Interviewer: A tyrosine sits on a target helix among charged neighbours, facing our nanobody's CDR3 loop. The target is a MAE-28990/MAE-18760-like HEPN domain-containing protein from Hyphomonadaceae.

Target: MPWVSRPPSPETQVEIDNFNTFRGGFLSSFAQIEFTIGRLLARLNDTPPFKGALESVKFRFESRVDAFENFFSTRAELVDLKEEAEYLCSKIRTTYDLRNFLAHGIVRFDVDTGIFTIRRILPAASDPWREIQIEILSEAVNSHLSEMSLFCQRFMYFAREINDEYQLQF

Starting nanobody: QVQLVESGGGLVRTGGSLRLSCAASGSTSRRPVVKWYRQAPGLQREWIATIGRNGNPNYASSVEGRFTGSRENEETVYLYLNNLEPEDTAVYYCEVVSYREMQSYWGQGTQVTVSS

Predicted starting complex, target first:
């Protein structure tokens, strides 16, 4: 439940509920993309002609995105999909910052401005307790959810194309 | 809008052969992945073959070795059905997925009937 600066009116409670729905839907969509990248990498690595292309599972998510994109820039069998893969992976990287705020941040709603503020700790070399934040206007919440949902669908169709081509059974 | 037309079905005797075709018109500009299915009466639709963007085929185990898929051109793929058996009797469908439009398209089907 986002913290609010004063007791919520019925209208404010609708805003809070919409934000909670957005947070849940966004994280669910991102988790689908994250799982699918991991499964595609595993299935490609087990499937000729790509068998053995990866020596190890990448631990960090960003490294898995890089490995996934690299298939489409280096493999002759996939290079015709390179532009779409680059677009999708670029969008995933920019979306990952918001995902980290929604997954790890605390949320405050200011009823007077209609702003959700999300803060989290992101350590830096000079400040191990560094706090960073973002702001989301309450009126933009539904738009953010819709954009994420459409992006997830586009990514899943791309994954389906690879699966259909190589029968990866992901 | 993509439109798909299957053709080449018919009545053949056990051991016979047919060539099915799947022609896609109004496609999204390049060689689509084409998937072949069949459906016998009262059964679920069964995937049987996939013809990839570069013409590379993949087959279900039930038809591997007997059926051969190939790409003629950007719009048309073939499925050669060889050594047909009565259990191959079904309506055969092709599916094309427009991955950029996030839509799936199906043809009307073509009947294959194998007599003993």
């Amino acid at each position: 439940m986002p913290w609010v600066s004063r007791p919520p009116s019925p209208e404010t409670q609708v805003e809070i509920d919409n934000f909670n729905t957005f947070r849940g839907g966004f994280l669910s969509s991102f988790a689908q993309i994250e799982f699918t990248i991991g499964r595609l990498l595993a299935r490609l690595n087990d499937t000729p002609p790509f068998k053995g292309a990866l020596e190890s599972v990448k631990f960090r998510f960003e490294s898995r995105v890089d490995a996934f994109e690299n298939f489409f820039s280096t493999r002759a069998e996939l290079v015709d999909l390179k532009e779409e893969a680059e677009y999708l992976c670029s969008k995933i990287r920019t979306t990952y910052d918001l995902r980290n705020f929604l997954a790890h941040g605390i949320v405050r709603f200011d009823v007077d401005t209609g702003i959700f503020t999300i803060r989290r700790i992101l350590p830096a070399a000079s400040d191990p307790w560094r706090e960073i934040q973002i702001e989301i206007l309450s009126e933009a919440v539904n738009s953010h959810l819709s954009e994420m949902s459409l992006f997830c669908q586009r990514f899943m169709y791309f994954a389906r194309e690879i699966n259909d081509e190589y029968q990866l059974q992901f | 809008q993509v439109q798909l037309v299957e053709s080449g079905g018919g009545l053949v005797r056990t051991g016979g052969s047919l060539r099915l075709s799947c022609a896609a018109s109004g496609s999204t500009s390049r060689r689509p992945v084409v998937k072949w299915y069949r459906q016998a009466p009262g059964l679920q639709r069964e995937w049987i073959a996939t013809i990839g963007r570069n013409g590379n085929p993949n087959y279900a185990s039930s038809v591997e070795g007997r059926f051969t898929g190939s790409r003629e051109n950007e719009e048309t793929v073939y499925l050669y059905l060889n050594n047909l058996e009565p259990e191959d009797t079904a309506v055969y469908y092709c599916e094309v997925v427009s991955y950029r439009e996030m839509q799936s398209y199906w043809g009307q089907g073509t009947q294959v009937t194998v007599s003993s």

How do they meet?

Designer: Numbering each chain sequentially, that tyrosine is Y157, and binder V97, Y99 and M102 lie against it. In CDR1, K35 pairs with target D164; in CDR2, R53 pairs with target D80 and E165. Every structure and effect here comes from a computed prediction of the interface, not a measurement.

Interviewer: Say we engineer G52R into the binder. Gain, loss, or no real change?

Designer: No real change is predicted. The CDR2 glycine grazes target E165, while arginine hydrogen-bonds to its backbone. But binder R53 loses contacts with target E77, D80 and L81, perhaps cancelling the benefit. The start remains the running best.

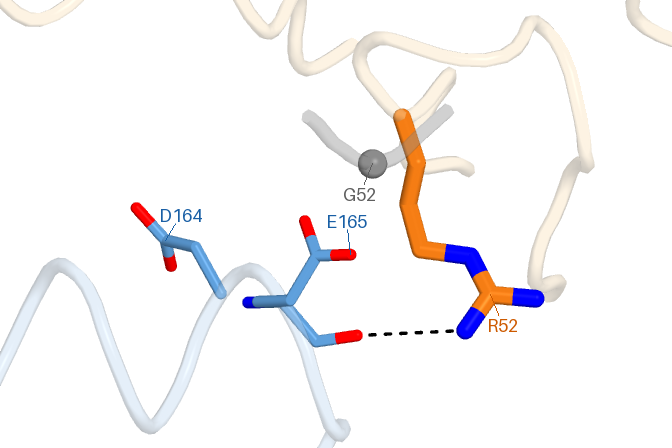
G52R beside target D164 and E165, with the old side chain gray, the new one orange and target residues blue. Here and below, any dashes link polar atoms that lie close in one sampled model; the text counts only contacts that most of the models share.

Interviewer: N54G: good idea or bad idea?

Designer: Neither, really; predicted binding holds steady. This CDR2 asparagine only brushes target E77 and E165, so there seems little to lose. The edit isn't kept.

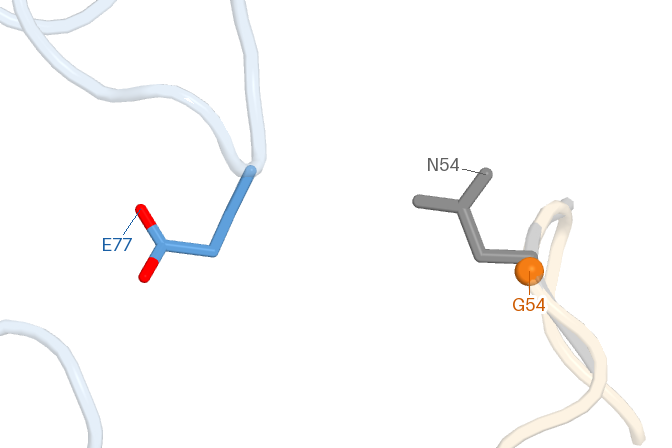
N54G near target E77.

Interviewer: Would S98D disrupt binding?

Designer: No, it enhances predicted binding and joins the running best. The CDR3 serine skims target Y157, and aspartate makes no lasting contact. Binder R31 gains a salt bridge to target D80, so the benefit may be indirect.

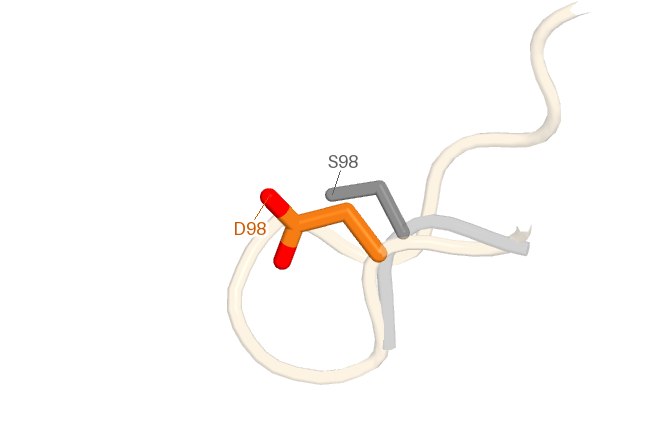
S98D, with no target residue close enough to draw.

Interviewer: Say we add V97Y. Gain, loss, or no change?

Designer: A large predicted loss, so it's dropped. Valine rests against target Y157 and R160, whereas tyrosine keeps only Y157. The ring may lack room in this version of CDR3.

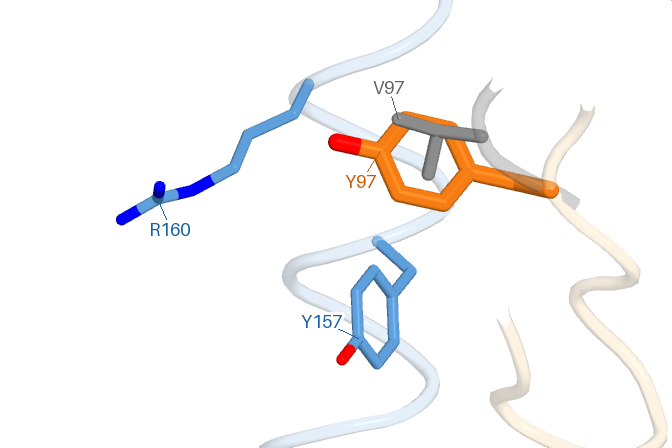
V97Y beside target Y157 and R160.

Interviewer: And V97K, good idea or bad?

Designer: Bad; predicted binding drops sharply, and the mutant cannot be placed reliably. Lysine may bring an unwelcome positive charge near target R160. Valine stays.

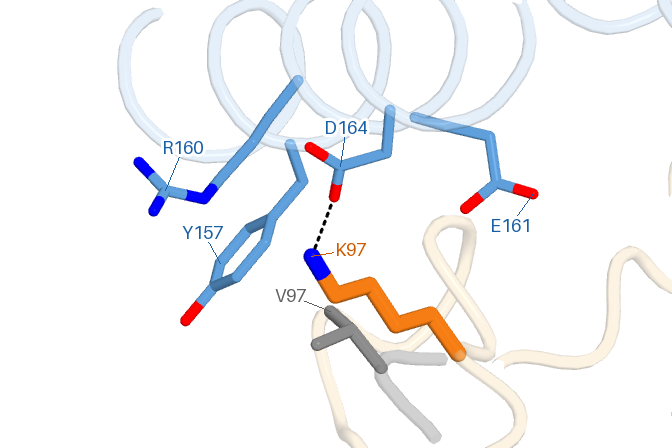
V97K with target Y157, R160, E161 and D164.

Interviewer: Would R31N disrupt binding?

Designer: No, modelled binding looks undisturbed. CDR1 loses its salt bridge to target D80, while contacts appear elsewhere, including a hydrogen bond from binder Y99 to target D164. The bridge seems dispensable, though the running best keeps R31.

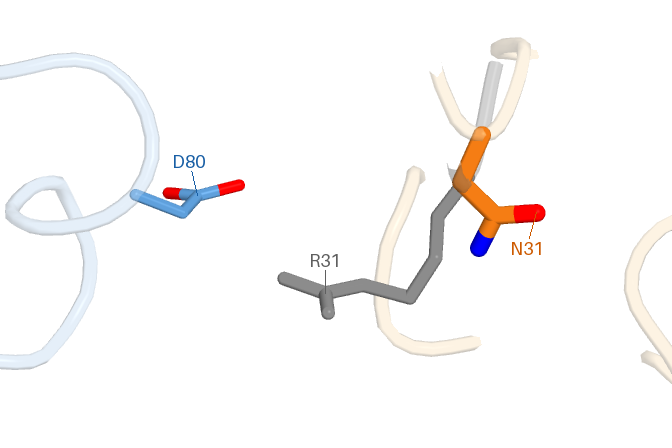
R31N near target D80.

Interviewer: Say we combine V33T and N54D. Gain, loss, or neither?

Designer: A predicted loss, so neither is kept. In CDR1, position 33 trades packing against target E161 for a hydrogen bond to E165. Binder N54, which in the running best hydrogen-bonds to target E77 and E165, loses both bonds as aspartate. Those acids may repel it, but either edit could be responsible.

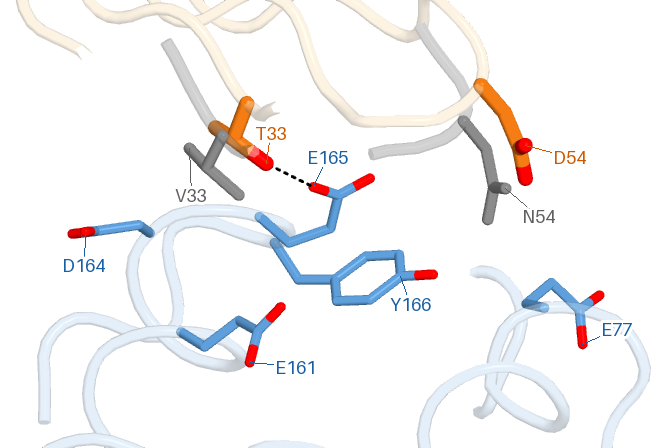
V33T and N54D among target E77, E161, D164, E165 and Y166.

Interviewer: N54R: good idea or bad?

Designer: Good; predicted affinity rises, making this mutant the running best. Arginine gives up those hydrogen bonds to lie against target E77, while binder T50 and N56 gain bonds to target Q167 and E165, respectively. Positive charge plausibly suits this acidic patch.

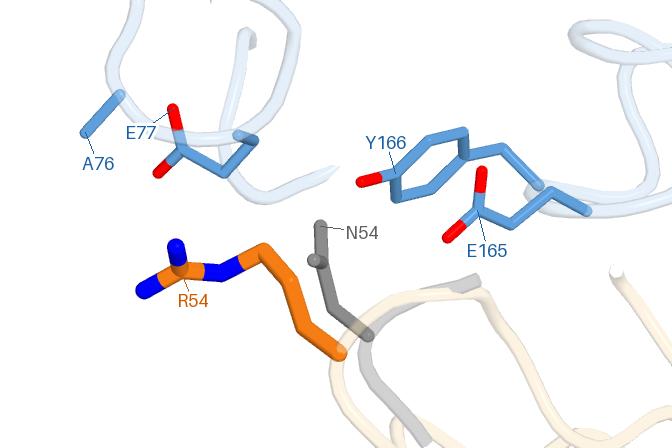
N54R with target A76, E77, E165 and Y166.

Interviewer: Would V97Y disrupt binding on this background?

Designer: Yes, predicted binding is badly disrupted, so valine remains. It touches only target Y157 here, while tyrosine also reaches R160 and E161 and bonds to Y157's backbone. Binder V33 loses its packing against target E161, but the contacts don't explain so large a fall.

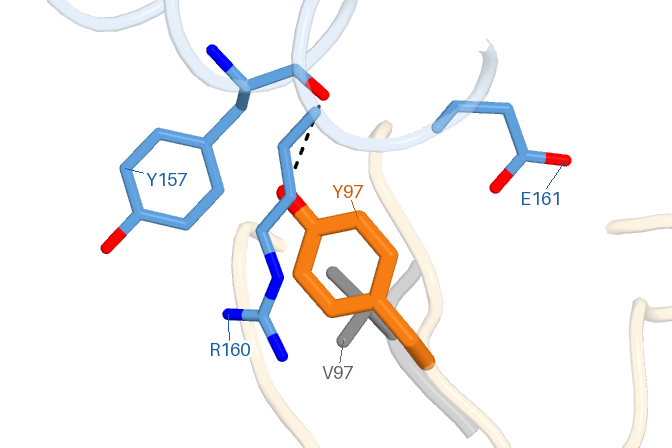
V97Y beside target Y157, R160 and E161.

Interviewer: Say we introduce N58P. Gain, loss, or no change?

Designer: A predicted loss, and it's set aside. Proline still touches target Q167 but cannot donate asparagine's hydrogen bond to the E165 backbone. It may also reshape CDR2, since binder T50 and R53 lose polar contacts.

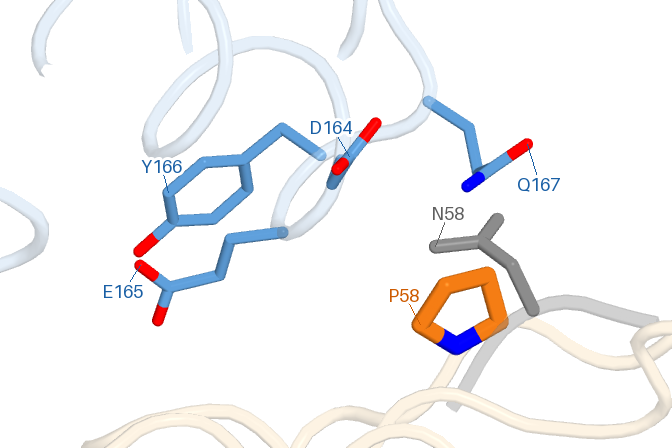
N58P near target D164, E165, Y166 and Q167.

Interviewer: V97Y with M102A: good idea or bad?

Designer: Good; predicted affinity rises, and both enter the running best. Tyrosine keeps target Y157, adds R160 and hydrogen-bonds to D164. Alanine, also in CDR3, retains target Q153 and Y157 but gives up methionine's reach to L150 and R154. Since V97Y alone fares badly on the same background, the smaller neighbour probably makes room for the ring. M102A alone is untested.

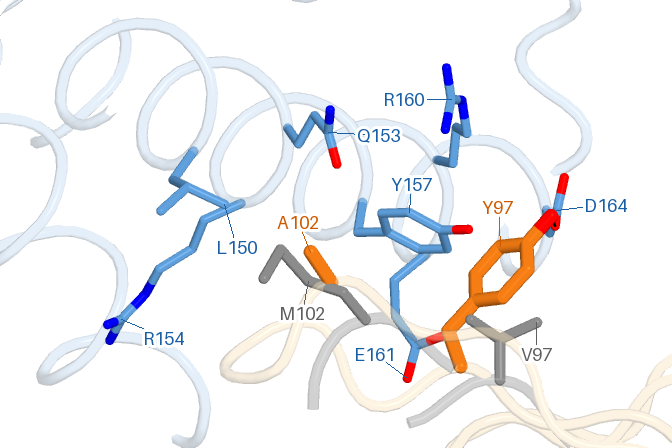
V97Y and M102A with target Q153, R154, Y157, R160 and D164.

Interviewer: Would K35R disrupt binding?

Designer: Yes, severely, by prediction, so lysine stays. It both nestles against target D164 and pairs with its charge. Arginine bridges target E161 and D164 but loses the packing, and binder Y97 loses its bond to D164. Fit apparently matters beyond charge.

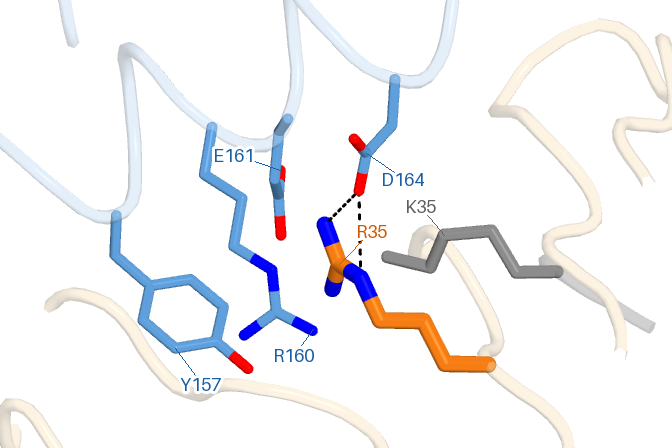
K35R with target Y157, R160, E161 and D164.

Interviewer: Say we engineer in Y99D and S104G. Gain, loss, or neither?

Designer: A large predicted loss, with no dependable binding arrangement, so both are discarded. In the running best, Y99 lies against target L81, E84, Y157, F158 and E161, while S104, further along CDR3, hardly meets Y157. Losing the ring is the likelier cause, though this mutant can't separate them.

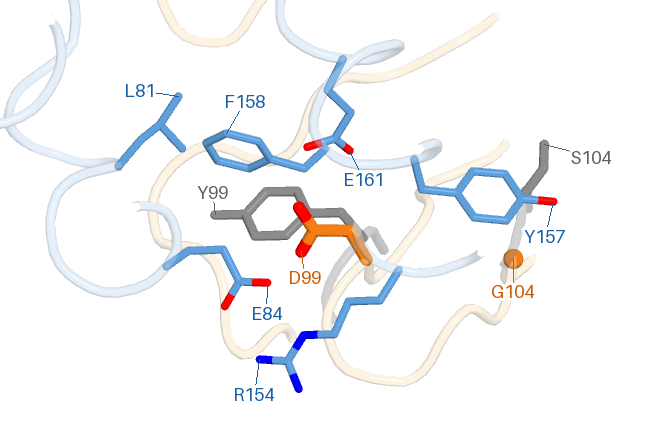
Y99D and S104G with target L81, E84, Y157, F158 and E161.

Interviewer: R54H: good idea or bad?

Designer: Neither; computed binding holds steady, and arginine stays. Histidine exchanges contacts with target A76 and E77 for a hydrogen bond to D80, apparently an even trade.

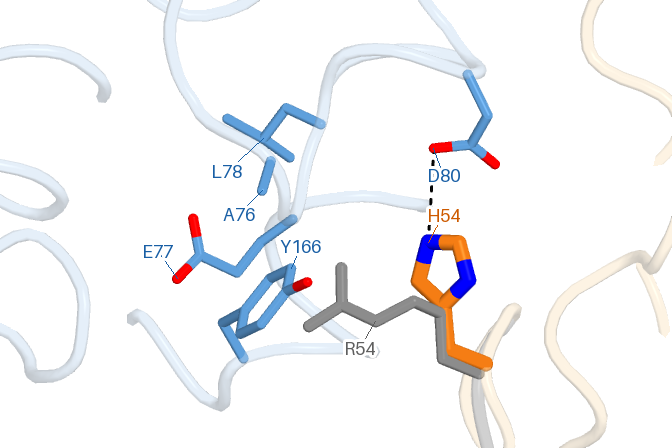
R54H near target A76, E77 and D80.

Interviewer: Would G52H disrupt binding?

Designer: Yes, predicted binding falls steeply. Histidine presses against target D164 and E165, where glycine hardly touches, and binder V33 and K35 lose contacts. Arginine is tolerated here in the starting design, so ring shape or the changed background may matter more than size. Glycine stays.

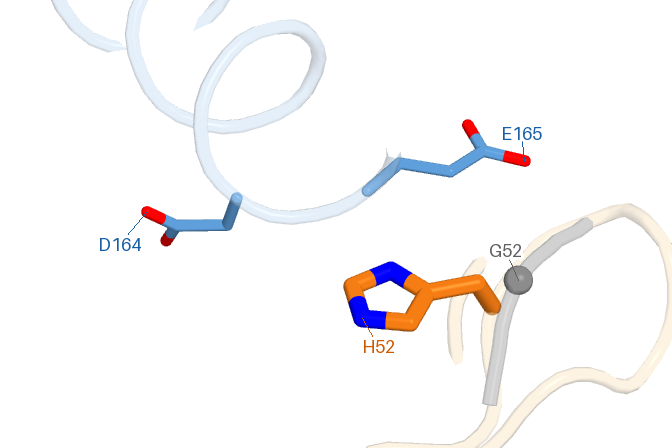
G52H beside target D164 and E165.

Interviewer: Say we pair R53K with Y99P. Gain, loss, or no change?

Designer: A large predicted loss, leaving the mutant's placement uncertain; neither is kept. Lysine may not reproduce arginine's network with target E77, D80, L81 and E165, while proline removes the aromatic ring and constrains CDR3. Either could do the damage.

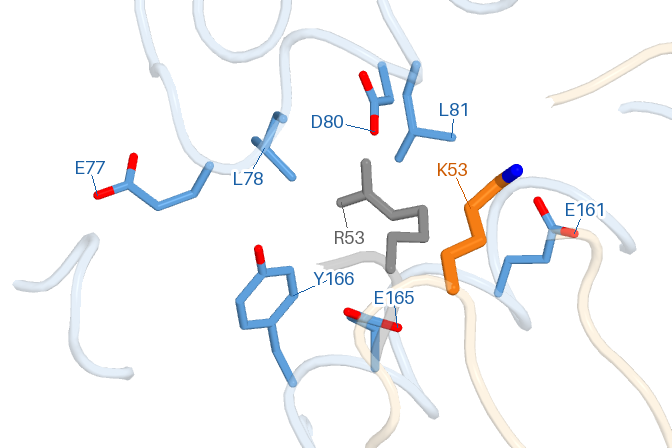
R53K among target E77, D80, L81 and E165.

Interviewer: A102R: good idea or bad?

Designer: Bad; expected binding drops sharply, and no convincing complex emerges. Alanine, which stays, sits against target Q153 and Y157. Arginine might crowd binder Y97 or be repelled by target R154.

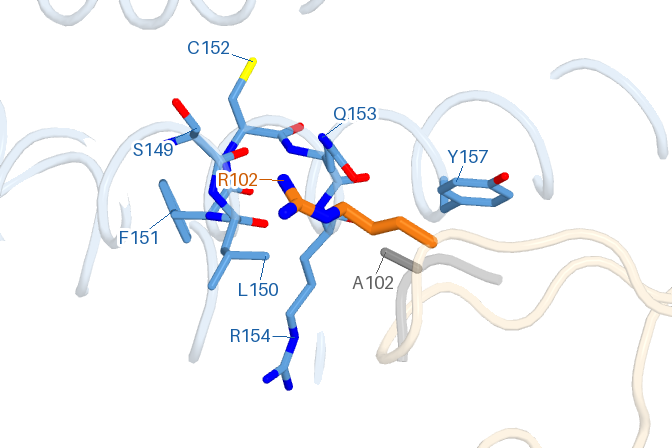
A102R laid onto the earlier design's pose, near target L150, Q153, R154 and Y157.

Interviewer: Would Y99D alone disrupt binding?

Designer: Yes, predicted binding is heavily disrupted, without any help from S104G, and the mutant has no trustworthy placement. Aspartate probably cannot cover target L81, Y157 and F158 as tyrosine does, and would put negative charge near E84 and E161. Tyrosine stays.

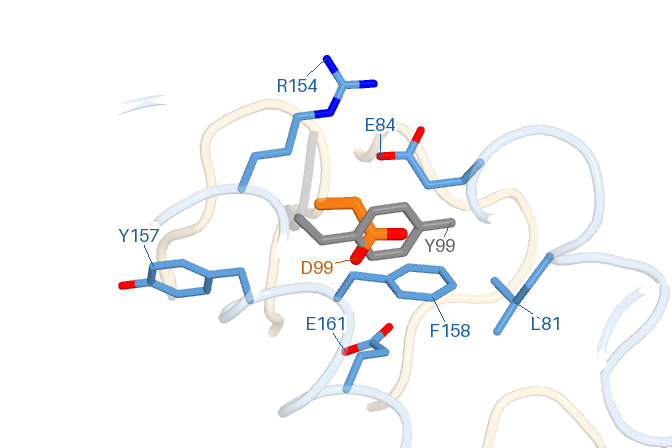
Y99D laid onto the earlier design's pose, among target L81, E84, Y157, F158 and E161.

Interviewer: Which design is best overall?

Designer: The one carrying N54R, V97Y, S98D and M102A. It is predicted to bind far better than the start, with a confidently modelled interface.

Its sequence: QVQLVESGGGLVRTGGSLRLSCAASGSTSRRPVVKWYRQAPGLQREWIATIGRRGNPNYASSVEGRFTGSRENEETVYLYLNNLEPEDTAVYYCEVYDYREAQSYWGQGTQVTVSS

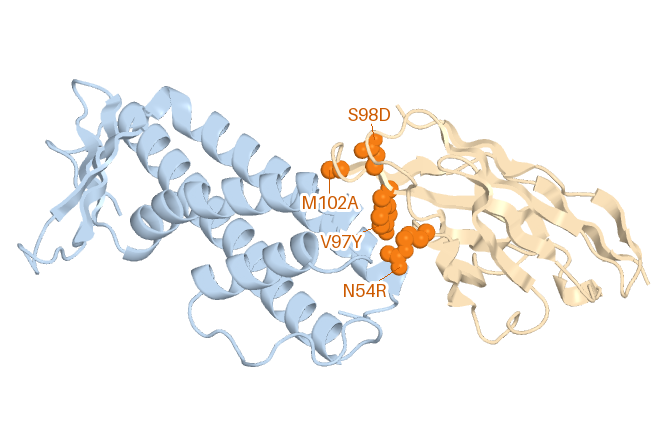
The whole final complex, target pale blue and binder pale orange, with side chains that differ from the start as orange spheres.

Interviewer: What does this target want from a binder?

Designer: The predictions favor aromatic packing around target Y157. That means tyrosine at binder 99, reaching target L81 and F158, and tyrosine at binder 97 when paired with a small alanine at 102.

For the target's acids, they favor lysine at binder 35 against D164, and arginine or histidine at binder 54. Binder R53 bridges target D80 and E165, though its contribution is never isolated, and binder N58 supplies a hydrogen bond to the target backbone. Aspartate at binder 98 helps without a lasting contact.

On the binder, they argue against aspartate at 99, lysine at 97, Y97 alongside M102, arginine at 35 or 102, histidine at 52 and proline at 58. Extra contacts alone don't ensure better predicted binding; each side chain apparently has to suit its binder neighbours too.